# Fitting a helical minibinder to CmpD

A surface that mixes exposed aromatic and aliphatic side chains with backbone polar groups and charges poses an awkward chemical problem. A binder must cover the oily parts without stranding the polar ones away from water. Such a site was the subject here, on the bicarbonate transport ATP-binding protein CmpD from Planctomycetota. All structures and binding outcomes below were predicted by computer, not measured.

Target sequence: MPDATDIAASVRQPPSSPSEISCQAVSVTFASGTTAVDDVSLQLEAGKIHSLIGASGCGKTTLLRSIAGLQACTKGRIELSPPAISERGEIGFVFQQPSLLPWLTTVENVMLPLELLGAYSRDERRKRATEILHSVRLADAADRMPNQLSGGMKMRVSIARALITRPSVLLLDEPFAALDDLLREQLGQLLRSLWNQYQFTAVLVTHNIAESILLSHQIVLMHDGKVQQIITNSLPEPRVRSIRTSPEFGRFYGQVSDQLRATADWESSDLDSNARNNGPQDNDELNNTGETFQ

Starting binder, 83 residues: MKEQIFLVILYIFLQFFRVFFFDKSSGLDLKDVKKIFEEVAEEQKESYEKYKEKNDGDDDDDEAFEAFIEISELFNKKLDDLE

A model of the two together, with the target as the first chain:
Amino acid sequence: MPDATDIAASVRQPPSSPSEISCQAVSVTFASGTTAVDDVSLQLEAGKIHSLIGASGCGKTTLLRSIAGLQACTKGRIELSPPAISERGEIGFVFQQPSLLPWLTTVENVMLPLELLGAYSRDERRKRATEILHSVRLADAADRMPNQLSGGMKMRVSIARALITRPSVLLLDEPFAALDDLLREQLGQLLRSLWNQYQFTAVLVTHNIAESILLSHQIVLMHDGKVQQIITNSLPEPRVRSIRTSPEFGRFYGQVSDQLRATADWESSDLDSNARNNGPQDNDELNNTGETFQ
Amino acid sequence: MKEQIFLVILYIFLQFFRVFFFDKSSGLDLKDVKKIFEEVAEEQKESYEKYKEKNDGDDDDDEAFEAFIEISELFNKKLDDLE
């Protein structure tokens, strides 16, 4: 029998095409009886960046985890085309906390998924990790331990780790929420750069309207476990830095903000008789939707 | 914090299962998969022990390593059940 390390070294191939994501009547009901996702049908176009926005408890993180395979659907199904289980068609996931292994260097953290997959030789894994560290502008930090990295640097390592397998889909769960405004801008630009370079479909969960507008091609508004609206982003490409101060950005921001508010107003009116609703507590995410003025 | 790093490690290990059980191009059987898994786990233990020799005990670091070991043991048990 050949050595398992040597066999795995020959398995991996160049990046595959980005996947379309099809959610077909998806529901997720927890044992508590709480339905976090309620009959969601949604088509997320391959090779685009999509954002999910909504109030706390609207189901966006649960839906993201269902796409990742971390949360089973109670009803319905999620399909990726091409499938995510092909030799490259994996799904990368960036959690809100970078969660790097503290006993591993930067480059070793990035290599870990390839080691667990048994893919490539040791030298090839390190070469691939070094290349992606260059793409996230951390080539000079490859040998640092996590306790020698800033929070922004740790998030760059986490993104690199999720991309090392060259996934067809990248899922991001509030990846910039703990960062200050300057770092958010820098990491947002980095995500756009990586998207252009690595050809993946992205789904971004965020409460920040500006992030969703600057980063995504499509914005999905969620409320009470349902998709309420899908908004196509009308801002021009490329998303240059000056677009943030443009009148077009301000008008689109207002439009998205109004749609989010109108959805909440309709739902509140329809649910006045529902004792289950955590009414005032739901306002926390609406209050945290990233509106910076007013 | 502990739950977040547990989820990250779990997700990385799940990619491992998807590739080996749904991608026949690897040519590996369950015995080969178990050997790779055991070797990676042993390498991480050695790396952690060297790390601890140079660093005072940090509860967060110990929690991260415990999560890695828990997940490694869960997957080892799953592989044993498939034999």
């Amino acid at each position: 029998m050949p050595d398992a390390t040597d066999i795995a070294a020959s398995v991996r191939q160049p990046p595959s095409s980005p996947s379309e994501i099809s959610c077909q009547a998806v529901s997720v009901t927890f044992a508590s009886g709480t339905t976090a996702v309620d009959d969601v049908s949604l088509q997320l176009e391959a090779g685009k960046i999509h954002s999910l926005i909504g109030a706390s408890g609207c189901g966006k993180t649960t839906l993201l985890r269902s796409i990742a395979g971390l949360q089973a659907c109670t009803k319905g199904r999620i399909e990726l085309s091409p499938p995510a289980i092909s030799e490259r068609g994996e799904i990368g996931f960036v959690f809100q906390q970078p969660s790097l292994l503290p006993w591993l260097t930067t480059v070793e953290n990035v290599m870990l998924p390839l080691e667990l997959l048994g893919a490539y030789s040791r030298d090839e894994r390190r070469k691939r990790a070094t290349e992606i560290l260059h793409s996230v502008r951390l080539a000079d930090a490859a040998d640092r331990m996590p306790n020698q990295l800033s929070g922004g640097m740790k998030m760059r390592v986490s993104i690199a780790r999720a991309l090392i397998t060259r996934p067809s889909v990248l899922l991001l769960d509030e990846p910039f929420a703990a960062l200050d405004d300057l770092l958010r801008e820098q990491l947002g630009q980095l995500l756009r750069s990586l998207w252009n370079q690595y050809q993946f479909t992205a789904v971004l969960v965020t409460h920040n309207i500006a992030e969703s507008i600057l980063l995504s091609h499509q914005i999905v508004l969620m409320h009470d476990g349902k998709v309420q609206q899908i908004i196509t982003n009308s801002l021009p490409e490329p998303r240059v830095r000056s677009i943030r101060t443009s009148p077009e950005f301000g008008r689109f921001y207002g439009q998205v903000s109004d749609q989010l508010r109108a959805t909440a107003d309709w739902e509140s009116s329809d649910l006045d008789s529902n004792a289950r609703n955590n009414g005032p507590q739901d306002n926390d995410e609406l209050n945290n939707t990233g509106e910076t003025f007013q | 914090m502990k739950e977040q790093i547990f989820l990250v490690i779990l997700y990385i290990f799940l990619q491992f299962f998807r590739v080996f059980f749904f991608d026949k191009s690897s040519g590996l059987d369950l015995k080969d998969v178990k050997k790779i898994f055991e070797e990676v786990a042993e390498e991480q233990k050695e790396s952690y022990e060297k790390y601890k020799e140079k660093n005072d005990g940090d509860d967060d670091d110990d929690e991260a390593f415990e999560a890695f070991i828990e997940i490694s043991e869960l997957f080892n048990k799953k592989l044993d059940d498939l034999e």

Binder helix 1 lay across the target's F95, L101 and L116, while helices 2 and 3 gathered around the target's P102 and W103. Every mutation was made in the binder, and each trial was compared with the parent sequence, the best design up to that point.

## The F95 patch and the surrounding loops

In trial 1, L7M+Y11A+V40I left predicted binding about unchanged, and the parent sequence was kept. Alanine gave up the tyrosine's contacts with target A68, I91 and F93, including a backbone hydrogen bond. Binder M7, L10 and L14 reached target L70, perhaps compensating, while I40 touched the same residues as valine.

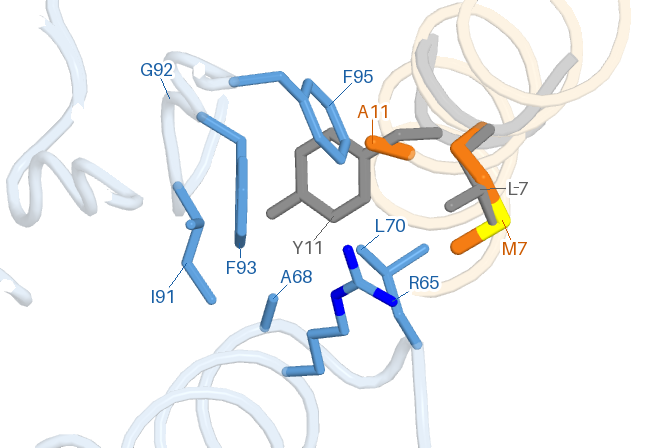
Y11A and L7M near target L70, I91, F93 and F95, with old side chains in gray, new ones in orange and target residues in blue. These views use one predicted model apiece and draw its polar contacts as dashes; the text counts only contacts that most of the models share.

Trial 2, E39D+D61N, was disfavored by the calculation and dropped. Binder D61 had rested against target P102, whereas E39 had no lasting contact. Although both mutations were conservative, the variant had no reliable docked structure, so the contacts offered no explanation.

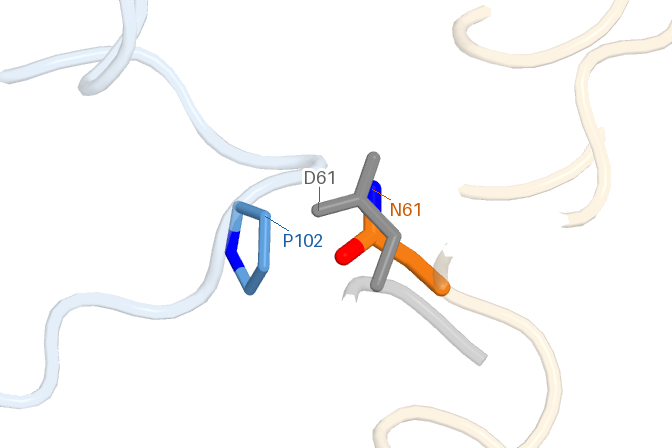
D61N beside target P102.

The calculation strongly disfavored Q4M+I36D+Y48A in trial 3, and it was discarded. The original residues had touched target F95 and Q97, G118, and W103, respectively. No convincing binding mode remained. Charging a nonpolar position and removing a ring beside tryptophan were both plausible costs, but they could not be separated.

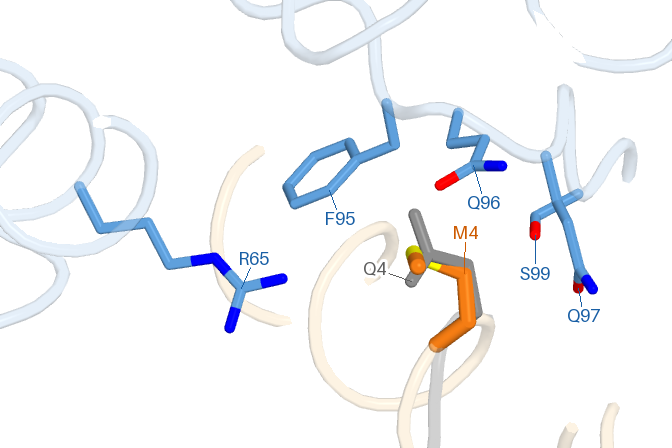
Q4M near target F95, Q96, Q97 and S99.

V19P+Y51F, in trial 4, was expected to hurt binding and was not retained. F51 kept the tyrosine's contacts with target P102, W103 and M145, but position 19 moved from target L117 to E87. Proline lacks the amide hydrogen a helix needs, so it may have distorted helix 1, whose early residues also lost contacts.

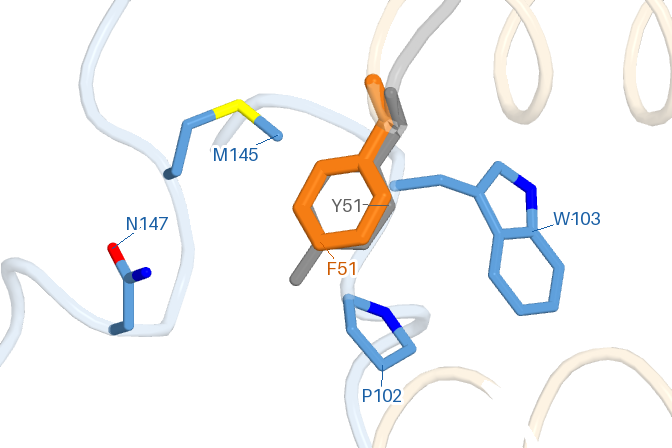
Y51F among target P102, W103, M145 and N147.

Trial 5 combined V8D+Q15Y+R18K, which was expected to hurt greatly and was set aside. Binder V8 had sat against target F95 and S99, while Q15 and R18 had hydrogen-bonded to the backbone of target I91 and A68. The complex could not be modelled with confidence. Burying aspartate against phenylalanine would be costly, though the other mutations could have contributed.

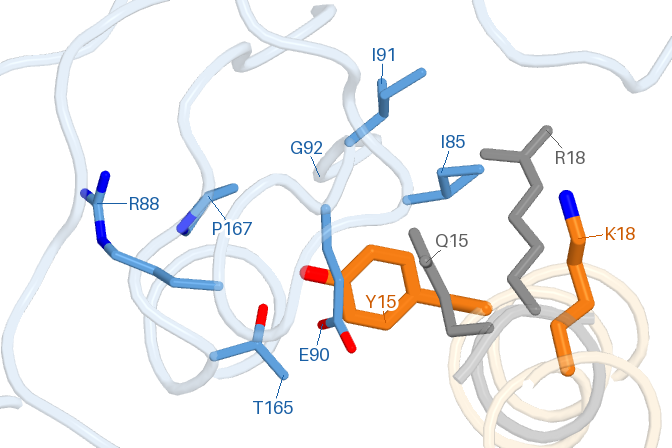
Q15Y and R18K laid onto the earlier design's pose, near target I85, R88, E90 and I91.

## Around the target's W103

In trial 6, Q15N+F65I made little difference to the calculation, so the parent sequence stood. Asparagine preserved the hydrogen bond to target I91 and also touched E90. Isoleucine still lay against target W103, suggesting that binder position 65 did not need an aromatic ring.

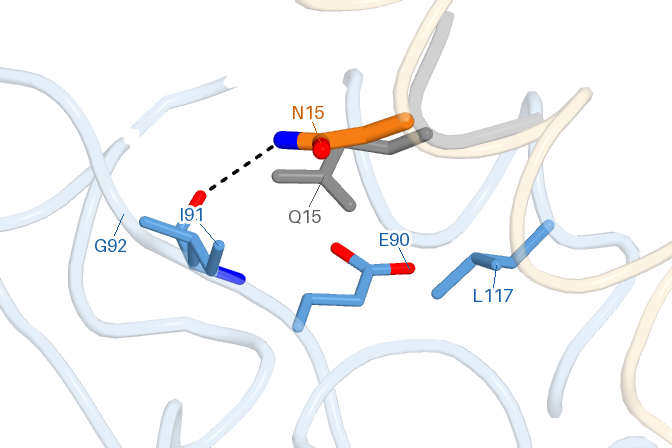
Q15N near target E90, I91, G92 and L117.

D32E+Q44N was favored by the calculation in trial 7 and became the parent sequence. Position 32 had no persistent target contact in either form. The shorter amide at 44 kept its hydrogen bond to target W103 and now leaned on that residue instead of L104, while binder F68 gained target L101. A snugger fit around the tryptophan was plausible, but neither mutation was tested alone.

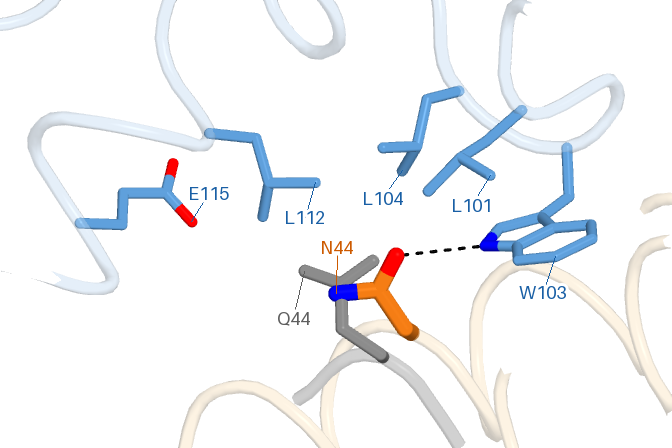
Q44N beside target W103, L104 and L112.

Trial 8, F65S, was expected to hurt severely and was rejected. A small polar side chain replaced a ring that had covered target W103, and the model found no dependable placement for the binder. Since isoleucine had been tolerated, the position probably needed hydrophobic bulk, whether for the interface or for the binder's own fold.

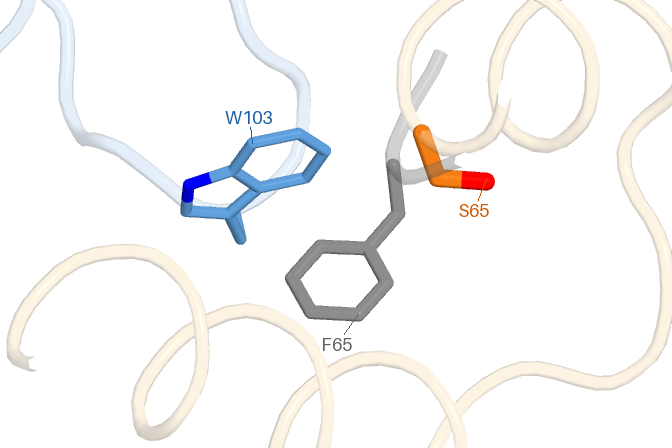
F65S next to target W103.

## The contact face of helix 1

In trial 9, I12M was expected to help and was carried forward. Isoleucine had touched target L112, P113 and R161, and methionine kept only the first two. Binder Q4 gained a hydrogen bond to the backbone of target Q97, although binder E43 lost its salt bridge to target R122. The flexible, unbranched side chain may have let the helix settle better, but the contacts alone did not explain the gain.

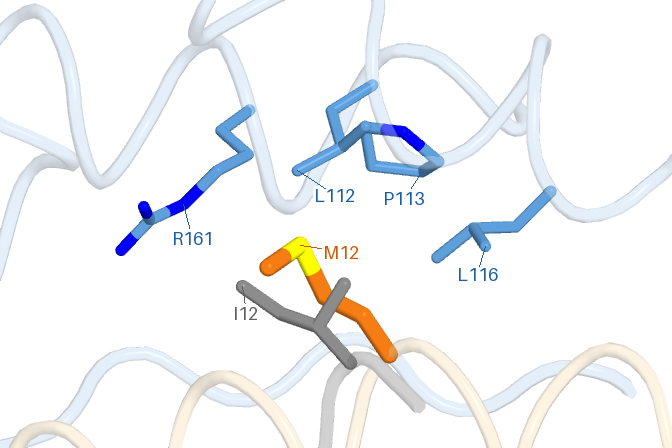
I12M near target L112, P113, L116 and R161.

V8R, in trial 10, was heavily disfavored by the calculation and was not kept. Arginine left target F95 for Q97 while still touching S99. The binder shifted, and its Q4 and I5 lost contacts. As with the aspartate variant, a charged group seemed poorly suited to the space valine had filled.

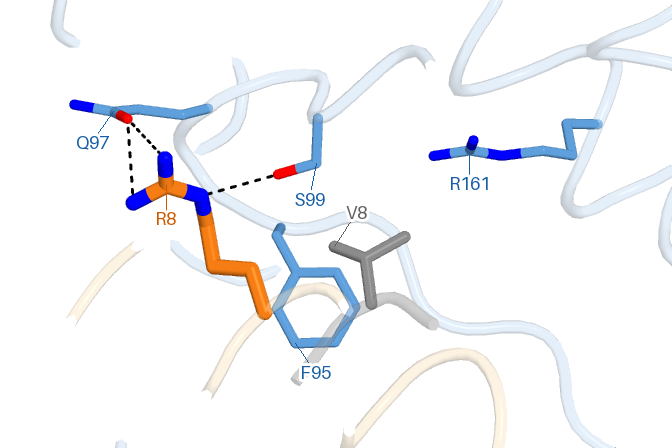
V8R among target F95, Q97, S99 and R161.

## The leucine-rich surface and its borders

The calculation favored F16L+F20Y+S47K in trial 11, making it the new parent sequence. L16 touched target L116 as well as L117, while position 20 remained without a regular partner. Serine 47 had only grazed the target, but lysine lay along target L104 and formed a salt bridge with E108, a pairing suited to its long carbon chain and charged tip. The bridge from binder E43 to target R122 also returned. Credit belonged to the set as a whole.

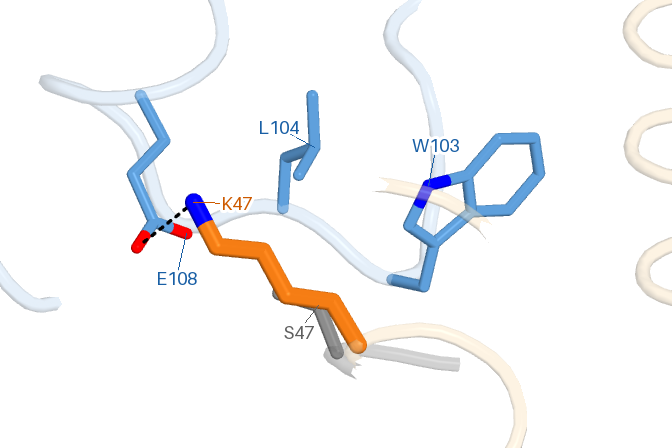
S47K near target W103, L104 and E108.

F68Y was expected to hurt in trial 12, and phenylalanine was retained. The tyrosine still touched target W103 but lost L101. Its added hydroxyl probably fitted poorly in these nonpolar surroundings.

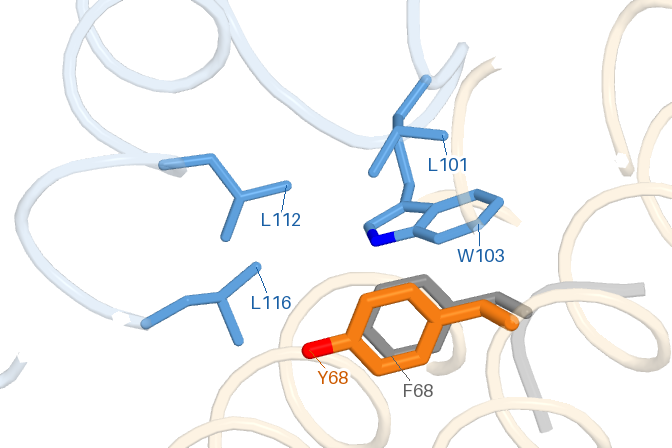
F68Y near target L101, W103, L112 and L116.

Trial 13, Q15L, was roughly neutral in the calculation and was not adopted. Glutamine had by then only brushed the target, whereas leucine met target P113 and L117. Binder R18 lost its hydrogen bond to target A68 and binder Q4 lost target F95, which may have offset the new packing.

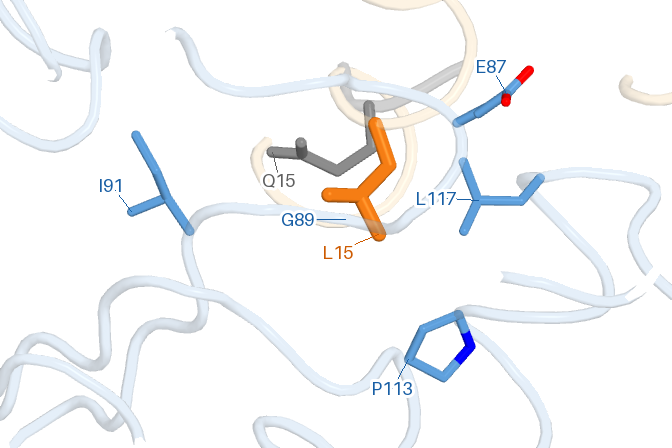
Q15L near target I91, P113 and L117.

In trial 14, V8R on the updated parent sequence was again strongly disfavored and discarded. Arginine once more traded target F95 for Q97, the binder moved, and its Q4 and I5 lost contacts. The intervening mutations had not made room for it.

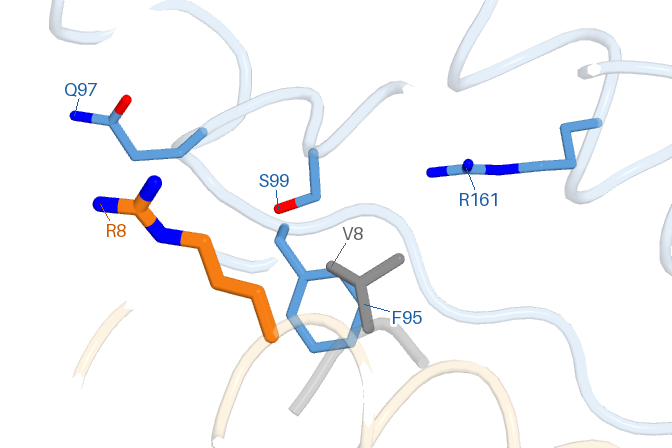
V8R beside target F95, Q97, S99 and R161.

## What the target wants

The best design came from trial 11 and carried I12M+F16L+F20Y+D32E+Q44N+S47K. The calculation favored it greatly over the start and modelled its interface with confidence.

Final binder: MKEQIFLVILYMFLQLFRVYFFDKSSGLDLKEVKKIFEEVAEENKEKYEKYKEKNDGDDDDDEAFEAFIEISELFNKKLDDLE

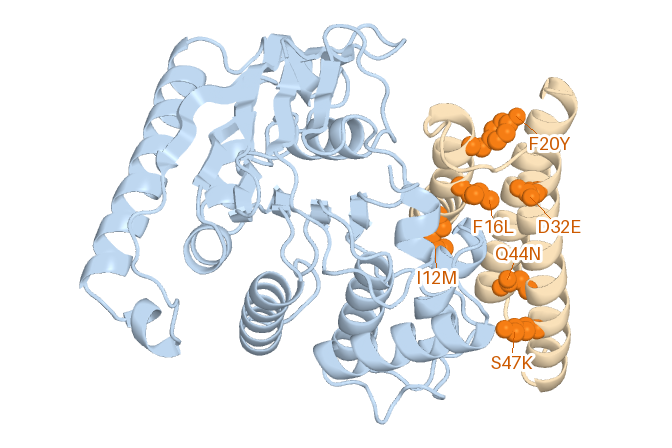
The whole final complex, with the target in pale blue, the binder in pale orange and side chains that differ from the start as orange spheres.

The predictions favored a nonpolar face on helix 1, with compact V8 against target F95, flexible M12 against L112 and P113, and L16 against L116 and L117. Around target W103, they favored hydrophobic bulk at binder position 65 and phenylalanine over tyrosine at 68, with Y48 and Y51 completing the cover. Polar residues suited the margins where they had partners: binder N44 with target W103, and binder K47 with target E108. These two and L16 were supported only as parts of combinations.

Binder position 15 accepted either amide or leucine, and Y11 could be lost alongside other mutations. The predictions argued against charge at position 8, serine at 65, a hydroxyl at 68 and, less certainly, proline within helix 1.